Student: Which surface of the target does this antibody Fv cover?

Tutor: Mainly a face of strands and the neighboring helix, on a heavy-metal-associated domain-containing protein from a Chthoniobacterales bacterium. All structures and outcomes here are computed predictions, not measurements.

Student: The target reads: MDTKTVRLDIEGMTCGSCAASVKTALGKLDGVRNVRISFEQKGGTVEFDATKVDEARIVEAVNKAGFKAQQSQES

The starting design reads: VH: EVQLVESGGGLVQPGGSLRLSCATSGFTFSRYEMSWVRQAPGKGLVWIGEVLTDGKDANYTPSLKDQFTISRDNAKNTLYLQMNSLRAEDTAVYYCTRPPYSEDGPNDAEPHYWGQGTLVTVSS VL: DIQMTQSPSSLSASVGDRVTITCRASQDIGDDLNWYQQKPGKAPKLLIYYADSLESGVPSRFSGSGSGTDFTFTISSLQPEDIATYYCQQDFSLFATFGQGTKLEIK

Modelled complex:
């Protein structure tokens, strides 16, 4: 088990229902352990098992749900 | 088993600074996001923030972000809260917590733990 | 910010009574809602997570229900040791928020 956390910038969320949709989409990924989403802050954090999933798959899942996600630049 | 022990509380003058520590044991500290919560005497619980597992990023209640800094030392299994520009309204018991999260999906949440708290009193 | 509004703010009940506390979120939080018990002079204790899942070692008289914005916490038969303040808390957003608390007293 290799636990990591990624911060995402997410565009296109306009209400709490959008944030709930993102969280639901990420919760379907095997290896995702914890998801926190704020539409006001236009982003979220995702804790995951890096042996099962990676940041690219996480970003892709948000994009497929209808939003624009990218990994935050800040360390 | 799992233990969270806060320390570093005490009396401090308005405008002062204080650093709290939370010593942890009984779990793999580096795998968990860790949080601070406070409670003013006779008042409700207020979430302060959390530090991510690598110690390089954190989330804060927006109104507290400029005043508080959460950090961790994964080699020492210790969580820290740096408090600056303290005011009387910051008088509270400060708790460290390990929030629950799922390891393998929505049905596998891990237990949530709280320390016993450390009192910070801001008074002249 | 997601505001959590608890009702009632305080409540008196007799041993054996059914007690119900509600919590309303200002936005849809799915089932990311926790309930805590805090006895006087003690740290809070998690009772219920994910809206309706009982934490290990918590008596079965405690239960939770709801999803989305409206949540309910129930004690089926109040016991003397249940004197406490109860808090709901959302765990959905980047920063968590608690309800204002419900103080429960025995008549």
């Amino acid at each position: 088990m290799d636990t990591k956390t990624v911060r995402l910038d997410i565009e296109g969320m306009t209400c709490g229902s959008c944030a709930a949709s993102v969280k639901t989409a990420l919760g379907k990924l095997d290896g995702v352990r914890n998801v926190r989403i704020s539409f006001e802050q236009k982003g979220g954090t995702v804790e995951f098992d890096a042996t099962k999933v990676d940041e690219a798959r996480i970003v892709e899942a948000v994009n497929k749900a209808g939003f624009k996600a990218q990994q935050s630049q800040e360390s | 088993e799992v233990q969270l022990v806060e320390s570093g509380g005490g009396l401090v003058q308005p405008g002062g600074s204080l650093r709290l520590s939370c010593a942890t044991s009984g779990f793999t500290f580096s795998r968990y996001e860790m949080s601070w919560v406070r409670q003013a005497p006779g008042k409700g619980l207020v979430w302060i923030g959390e530090v991510l597992t690598d110690g390089k990023d954190a989330n804060y209640t927006p109104s507290l972000k400029d005043q508080f800094t959460i950090s961790r030392d994964n080699a020492k299994n210790t969580l820290y809260l740096q408090m600056n520009s303290l005011r009387a309204e910051d008088t509270a018991v400060y708790y460290c917590t390990r929030p629950p999260y799922s390891e393998d999906g929505p049905n596998d949440a891990e237990p949530h733990y709280w320390g016993q708290g450390t009192l910070v009193t801001v008074s002249s | 910010d997601i505001q959590m509004t608890q009702s009632p703010s305080s409540l008196s009940a007799s041993v054996g009574d059914r007690v119900t506390i509600t919590c309303r979120a200002s936005q849809d939080i799915g089932d990311d809602l926790n309930w805590y018990q805090q006895k006087p002079g003690k740290a809070p204790k998690l009772l219920i997570y994910y809206a309706d899942s009982l934490e290990s070692g918590v008596p079965s008289r405690f239960s939770g229900s709801g999803s989305g914005t409206d949540f309910t916490f129930t004690i089926s038969s109040l016991q003397p040791e249940d004197i406490a303040t109860y808090y709901c808390q959302q765990d959905f957003s980047l920063f968590a928020t608690f309800g204002q608390g419900t103080k429960l007293e025995i008549k």

Numbering is sequential along each chain. Binder residues carry VH or VL, and unlabelled ones are the target's. What happens with tryptophan in place of VH Glu33, which forms a salt bridge with Arg36 but lies near Glu47?

Tutor: It is a better predicted binder and becomes the running best. Tryptophan hydrogen-bonds to Thr5 and Glu47 and also lies against Asn34, Arg36 and Thr45. Broader packing and less charge repulsion probably outweigh the lost bridge.

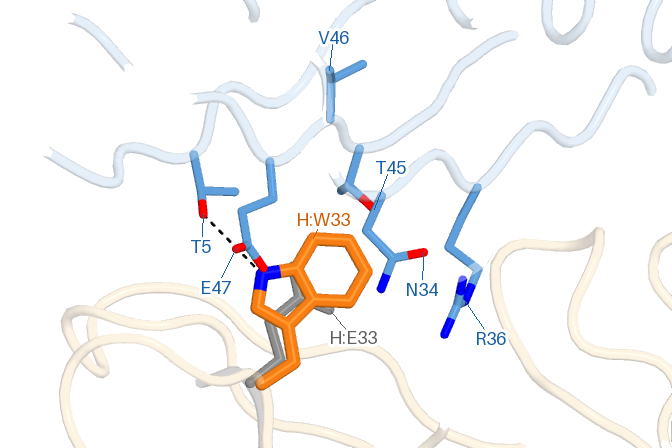
Tryptophan (orange) in place of VH Glu33 (gray), with target residues including Thr5, Arg36 and Glu47 in blue. Dashes in these pictures mark polar contacts in a single prediction; the discussion ignores those that don't recur across predictions.

Student: VL Phe92 rests on Ala19, Ala20 and Lys23 in the helix, and its backbone hydrogen-bonds to Ile37. What about serine in its place?

Tutor: That comes out far behind in the prediction, with no reliable placement on the target. Serine is probably too small and polar to cover this patch.

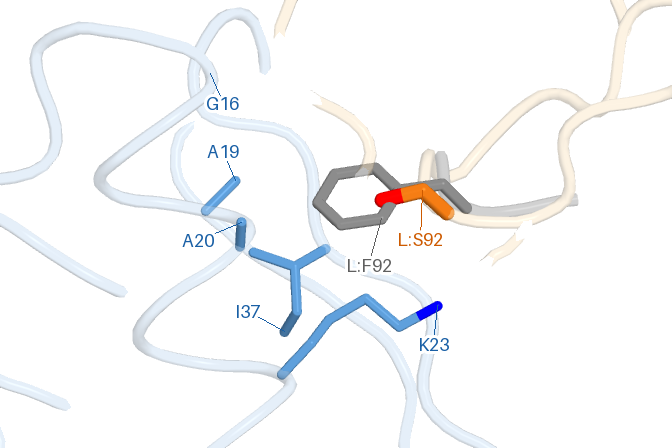
Serine in place of VL Phe92, near Ala19, Ala20 and Lys23.

Student: And asparagine in place of that same VL Phe92, with glutamine in place of VH Glu50, a salt-bridge partner of Arg36?

Tutor: The variant underperforms badly in silico, and its pose is uncertain. Losing either the helix packing or the charge pair could be responsible.

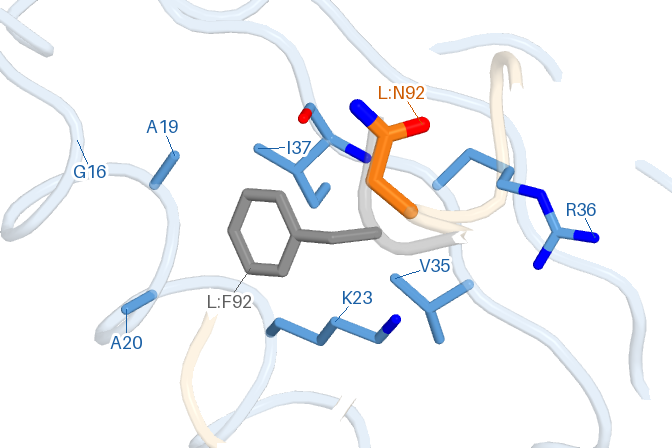
Asparagine in place of VL Phe92, overlaid on the earlier pose near Ala20, Lys23 and Ile37.

Student: VH Asp57 lies against Arg7 in a salt bridge. How does asparagine fare in its place?

Tutor: It is a poorer predicted binder, without a dependable pose. Asparagine is similar in size but neutral, which suggests that the charge matters.

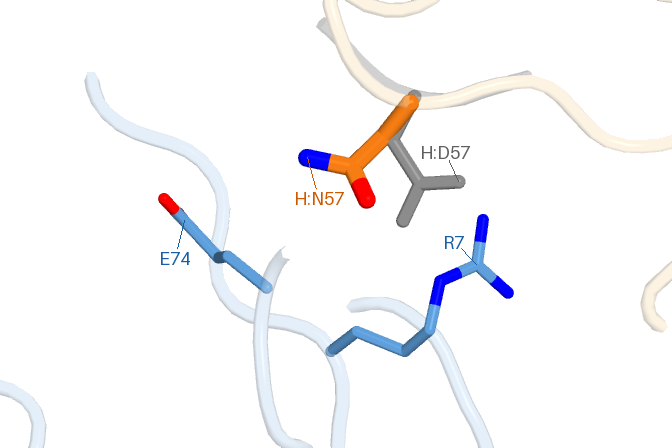
Asparagine in place of VH Asp57, near Arg7 and Glu74.

Student: What about glutamate in place of VH Tyr101, which touches Arg33 and Asn34 and hydrogen-bonds to Glu47?

Tutor: That is computed to be very unfavorable, and no trustworthy pose emerges. Removing the ring while bringing negative charge toward Glu47 may explain it.

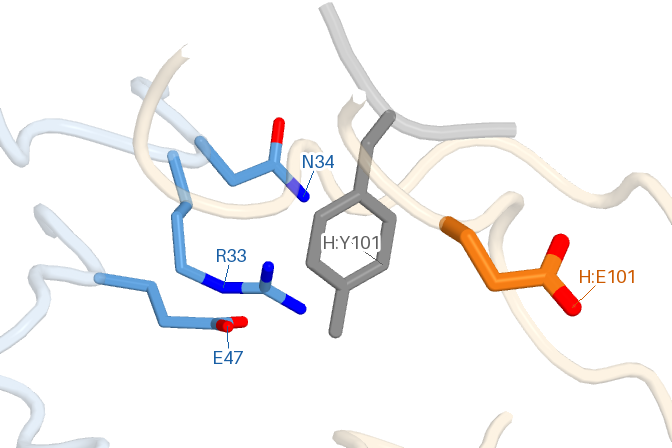
Glutamate in place of VH Tyr101, overlaid on the earlier pose near Arg33, Asn34 and Glu47.

Student: VH Arg31 only grazes Met1, Thr3, Arg33 and Glu47. What does glutamate do in its place?

Tutor: It comes out ahead in the prediction and joins VH Trp33 in the running best. It contacts Thr3, and its backbone hydrogen-bonds to Arg33. VH Tyr101 also gains a bond to Arg33, though two bonds to Glu47 disappear. Removing a positive charge near Arg33 plausibly helps.

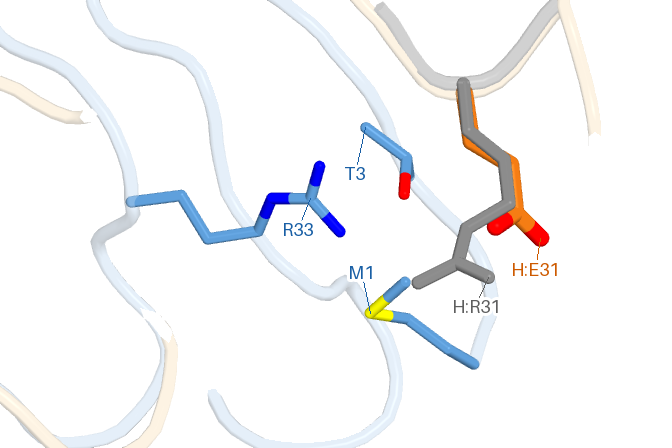
Glutamate in place of VH Arg31, near Met1, Thr3 and Arg33.

Student: Consider tryptophan in place of VL Phe92 on the helix, plus methionine in place of VL Leu94, which nestles against Arg36, Ser38, Gln41 and Gly44.

Tutor: Together they are predicted to impair binding severely, leaving the pose unresolved. Both remain hydrophobic, so shape may be the problem, but neither can be singled out.

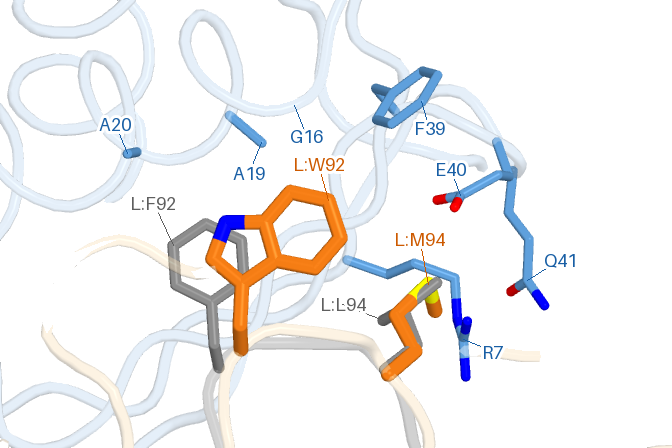
Tryptophan in place of VL Phe92 and methionine in place of VL Leu94, near Ala19, Ala20 and Gln41.

Student: And just phenylalanine in place of VL Leu94, at that site by Ser38 and Gln41?

Tutor: It is a much poorer predicted binder. The ring keeps leucine's contacts and adds Gly43, but VH loses contacts with Thr3 and Val46 and a hydrogen bond to Arg7. The extra bulk may disturb the fit elsewhere.

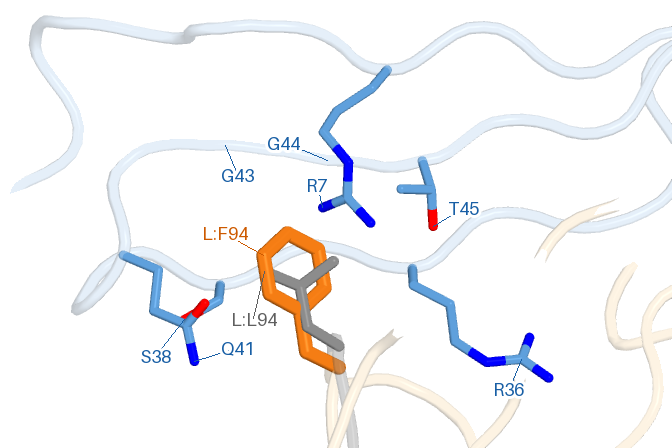
Phenylalanine in place of VL Leu94, near Ser38, Gln41 and Gly43.

Student: VH Glu50 pairs with Arg36, and VH Asp57 with Arg7. What about tryptophan in place of the first and glutamate in place of the second?

Tutor: The variant falls far behind in the prediction. Glutamate keeps the Arg7 bridge, but tryptophan merely lies against Arg36. The pose shifts, and VH Trp33 leaves Thr5. Lost charge or added bulk could be the cause.

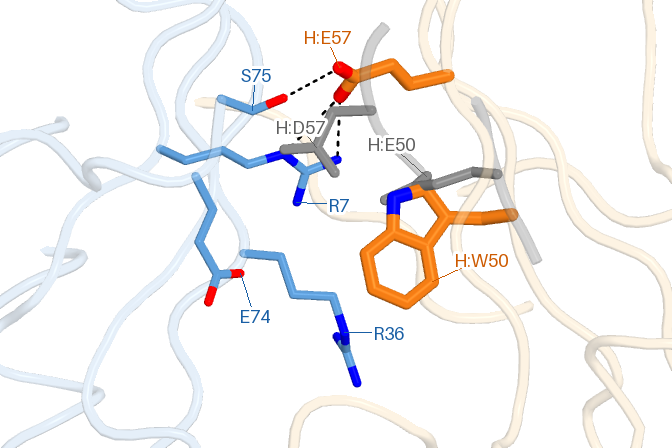
Tryptophan in place of VH Glu50 and glutamate in place of VH Asp57, near Arg36 and Arg7.

Student: What about leucine in place of VL Phe92, against the helix and Ile37?

Tutor: Predicted binding is about the same, so phenylalanine stays. Leucine preserves the helix contacts and the backbone bond to Ile37, suggesting that a suitably sized hydrophobic group suffices.

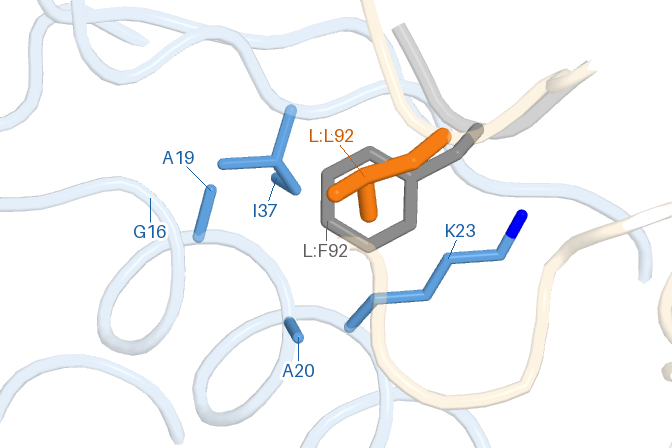
Leucine in place of VL Phe92, near Ala19, Ala20, Lys23 and Ile37.

Student: And phenylalanine in place of VH Tyr101, which now hydrogen-bonds to Arg33 and touches Asn34?

Tutor: It comes out roughly level in silico, and tyrosine stays. The ring still meets both residues without the hydrogen bond, so the hydroxyl seems dispensable.

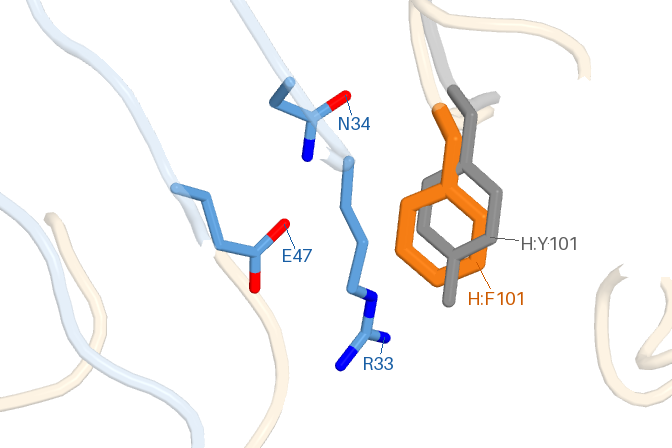
Phenylalanine in place of VH Tyr101, near Arg33 and Asn34.

Student: VH Ser102 hydrogen-bonds to Asn34 and Val35, while VL Ser93 brushes Arg36, Ile37 and Ser38. What about alanine and leucine in their respective places?

Tutor: The pair is computed to be strongly unfavorable, with no convincing pose. Alanine cannot make serine's side-chain bond to the Val35 backbone, and leucine may crowd its neighbors, but their effects cannot be separated.

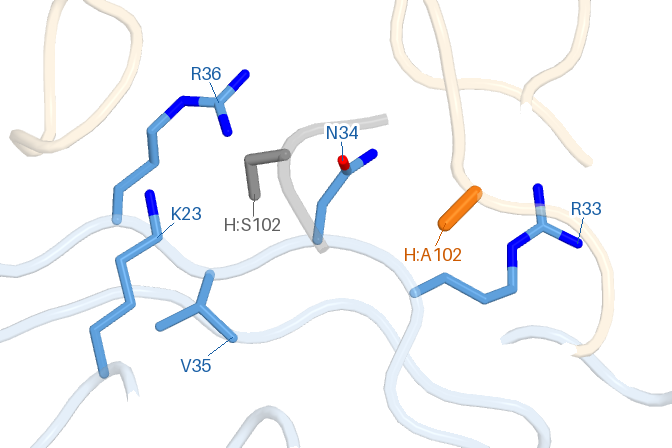
Alanine in place of VH Ser102, overlaid on the earlier pose near Asn34 and Val35.

Student: How about leucine in place of VH Glu31, which contacts Thr3 and Arg33, with glutamate in place of VL Phe92 on the helix?

Tutor: This greatly underperforms in silico and cannot be placed reliably. A charge against Ala19 and Ala20 is a plausible cause, though the VH change may contribute.

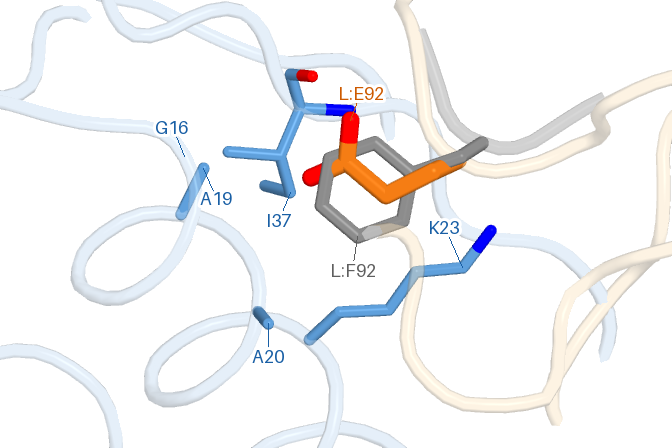
Glutamate in place of VL Phe92, overlaid on the earlier pose near Ala19, Ala20 and Lys23.

Student: What about asparagine in place of VH Ser102, the partner of Asn34 and Val35?

Tutor: It is predicted to improve binding greatly and enters the running best. Both hydrogen bonds persist, and its backbone gains one to Lys23. Asparagine may settle the loop against the helix, though that bond alone may not explain so large a gain.

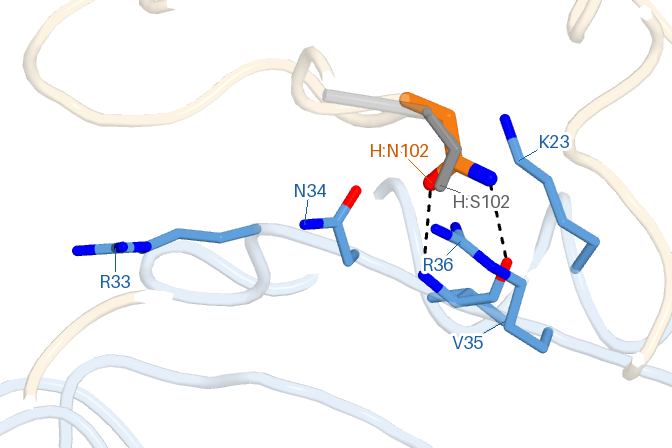
Asparagine in place of VH Ser102, near Lys23, Asn34 and Val35.

Student: And glutamine in place of VH Asp57, at the Arg7 salt bridge?

Tutor: It comes out behind in the prediction. Glutamine still touches Arg7 but forms no salt bridge, which again points to a need for negative charge.

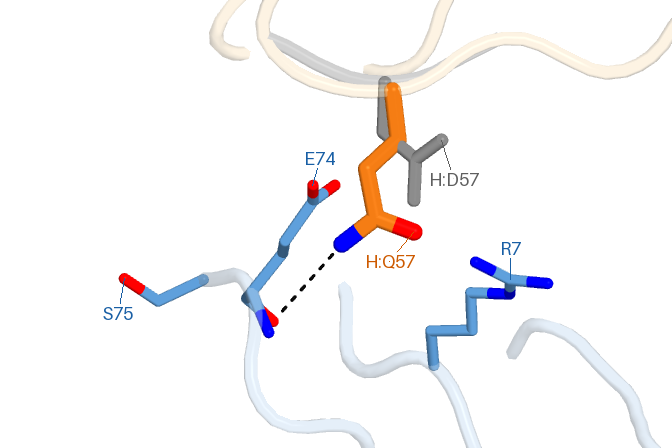
Glutamine in place of VH Asp57, near Arg7.

Student: VH Leu52 covers Thr5 and Thr45. What does serine do in its place?

Tutor: It makes a far poorer predicted binder. Serine reaches only Thr5, and VH Trp33 loses contact with Thr45 and Val46. Leucine probably both covers the threonines and supports the tryptophan.

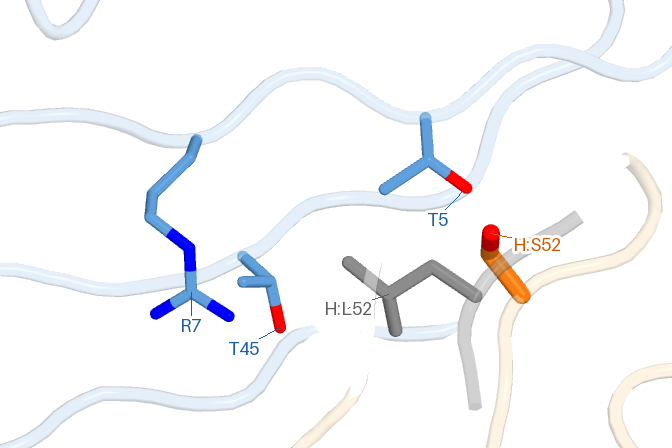
Serine in place of VH Leu52, near Thr5 and Thr45.

Student: Consider methionine in place of VH Tyr101, which leans on Arg33, with aspartate in place of VL Leu94, against Arg36, Ser38, Gln41 and Gly44.

Tutor: That is computed to be highly unfavorable, and the pose is doubtful. Losing the ring or burying a charge could each be costly.

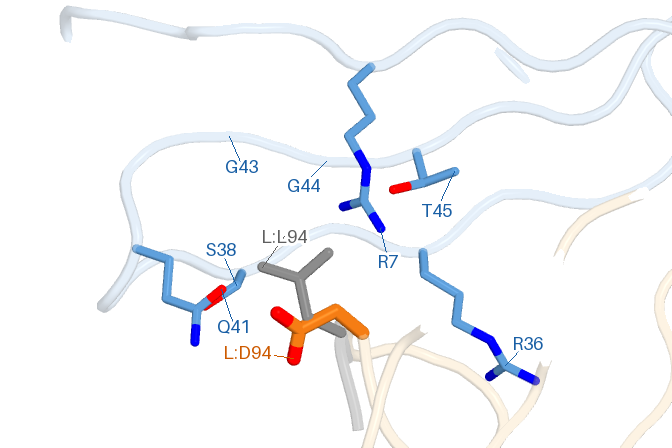
Aspartate in place of VL Leu94, near Arg36, Ser38 and Gln41.

Student: VH Asn107 hardly reaches Met1, and VL Ser93 skims Arg36, Ile37 and Ser38. What about valine and aspartate in their respective places?

Tutor: The variant outperforms the running best in silico, and both changes are kept. Aspartate hydrogen-bonds to Ser38, valine makes no lasting target contact, and VH Glu31 loses its bond to Arg33. The Ser38 bond may help, but neither change is isolated.

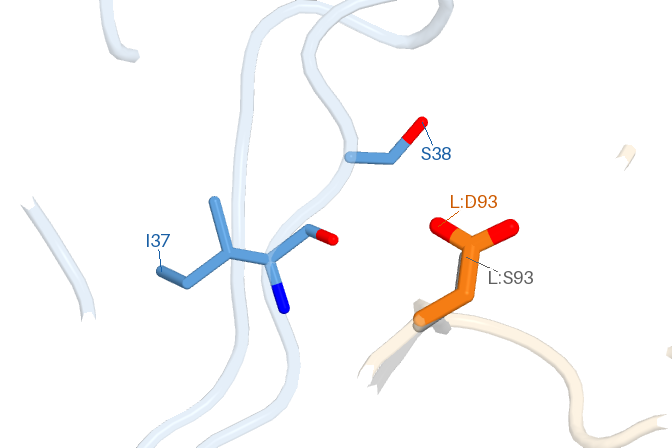
Aspartate in place of VL Ser93, near Ile37 and Ser38.

Student: Which design is best overall?

Tutor: The one with VH Glu31, VH Trp33, VH Asn102, VH Val107 and VL Asp93. It is a far better predicted binder than the start, with a confidently modelled interface: VH: EVQLVESGGGLVQPGGSLRLSCATSGFTFSEYWMSWVRQAPGKGLVWIGEVLTDGKDANYTPSLKDQFTISRDNAKNTLYLQMNSLRAEDTAVYYCTRPPYNEDGPVDAEPHYWGQGTLVTVSS VL: DIQMTQSPSSLSASVGDRVTITCRASQDIGDDLNWYQQKPGKAPKLLIYYADSLESGVPSRFSGSGSGTDFTFTISSLQPEDIATYYCQQDFDLFATFGQGTKLEIK

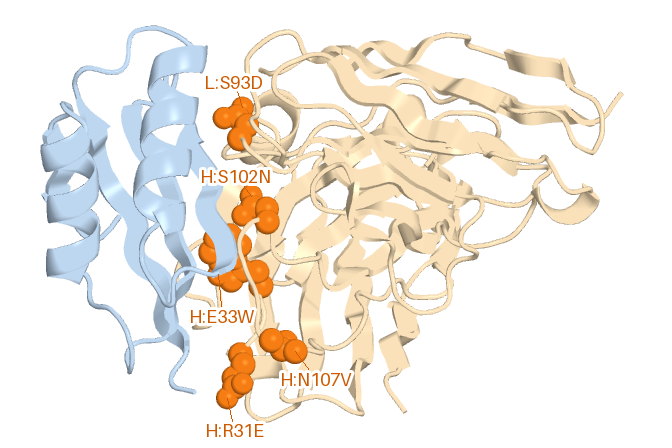
The final complex, with the target pale blue, the binder pale orange and the changed side chains as orange spheres.

Student: So what does this target want from a binder?

Tutor: On the strands, the predictions favor broad packing from VH Trp33 and VH Leu52, with the acidic VH Asp57 facing Arg7. The pairing of VH Glu50 with Arg36 probably matters too, though it is never changed alone. They also favor glutamate over arginine at VH 31, an aromatic ring at VH 101 and a hydrogen-bonding asparagine at VH 102.

In VL, they favor phenylalanine or leucine at 92 against the helix, leucine at 94, and aspartate at 93 when combined with VH Val107. They disfavor small or polar groups at the hydrophobic contacts, a bulky ring at VL 94, a neutral amide at VH 57 and negative charge at VH 101.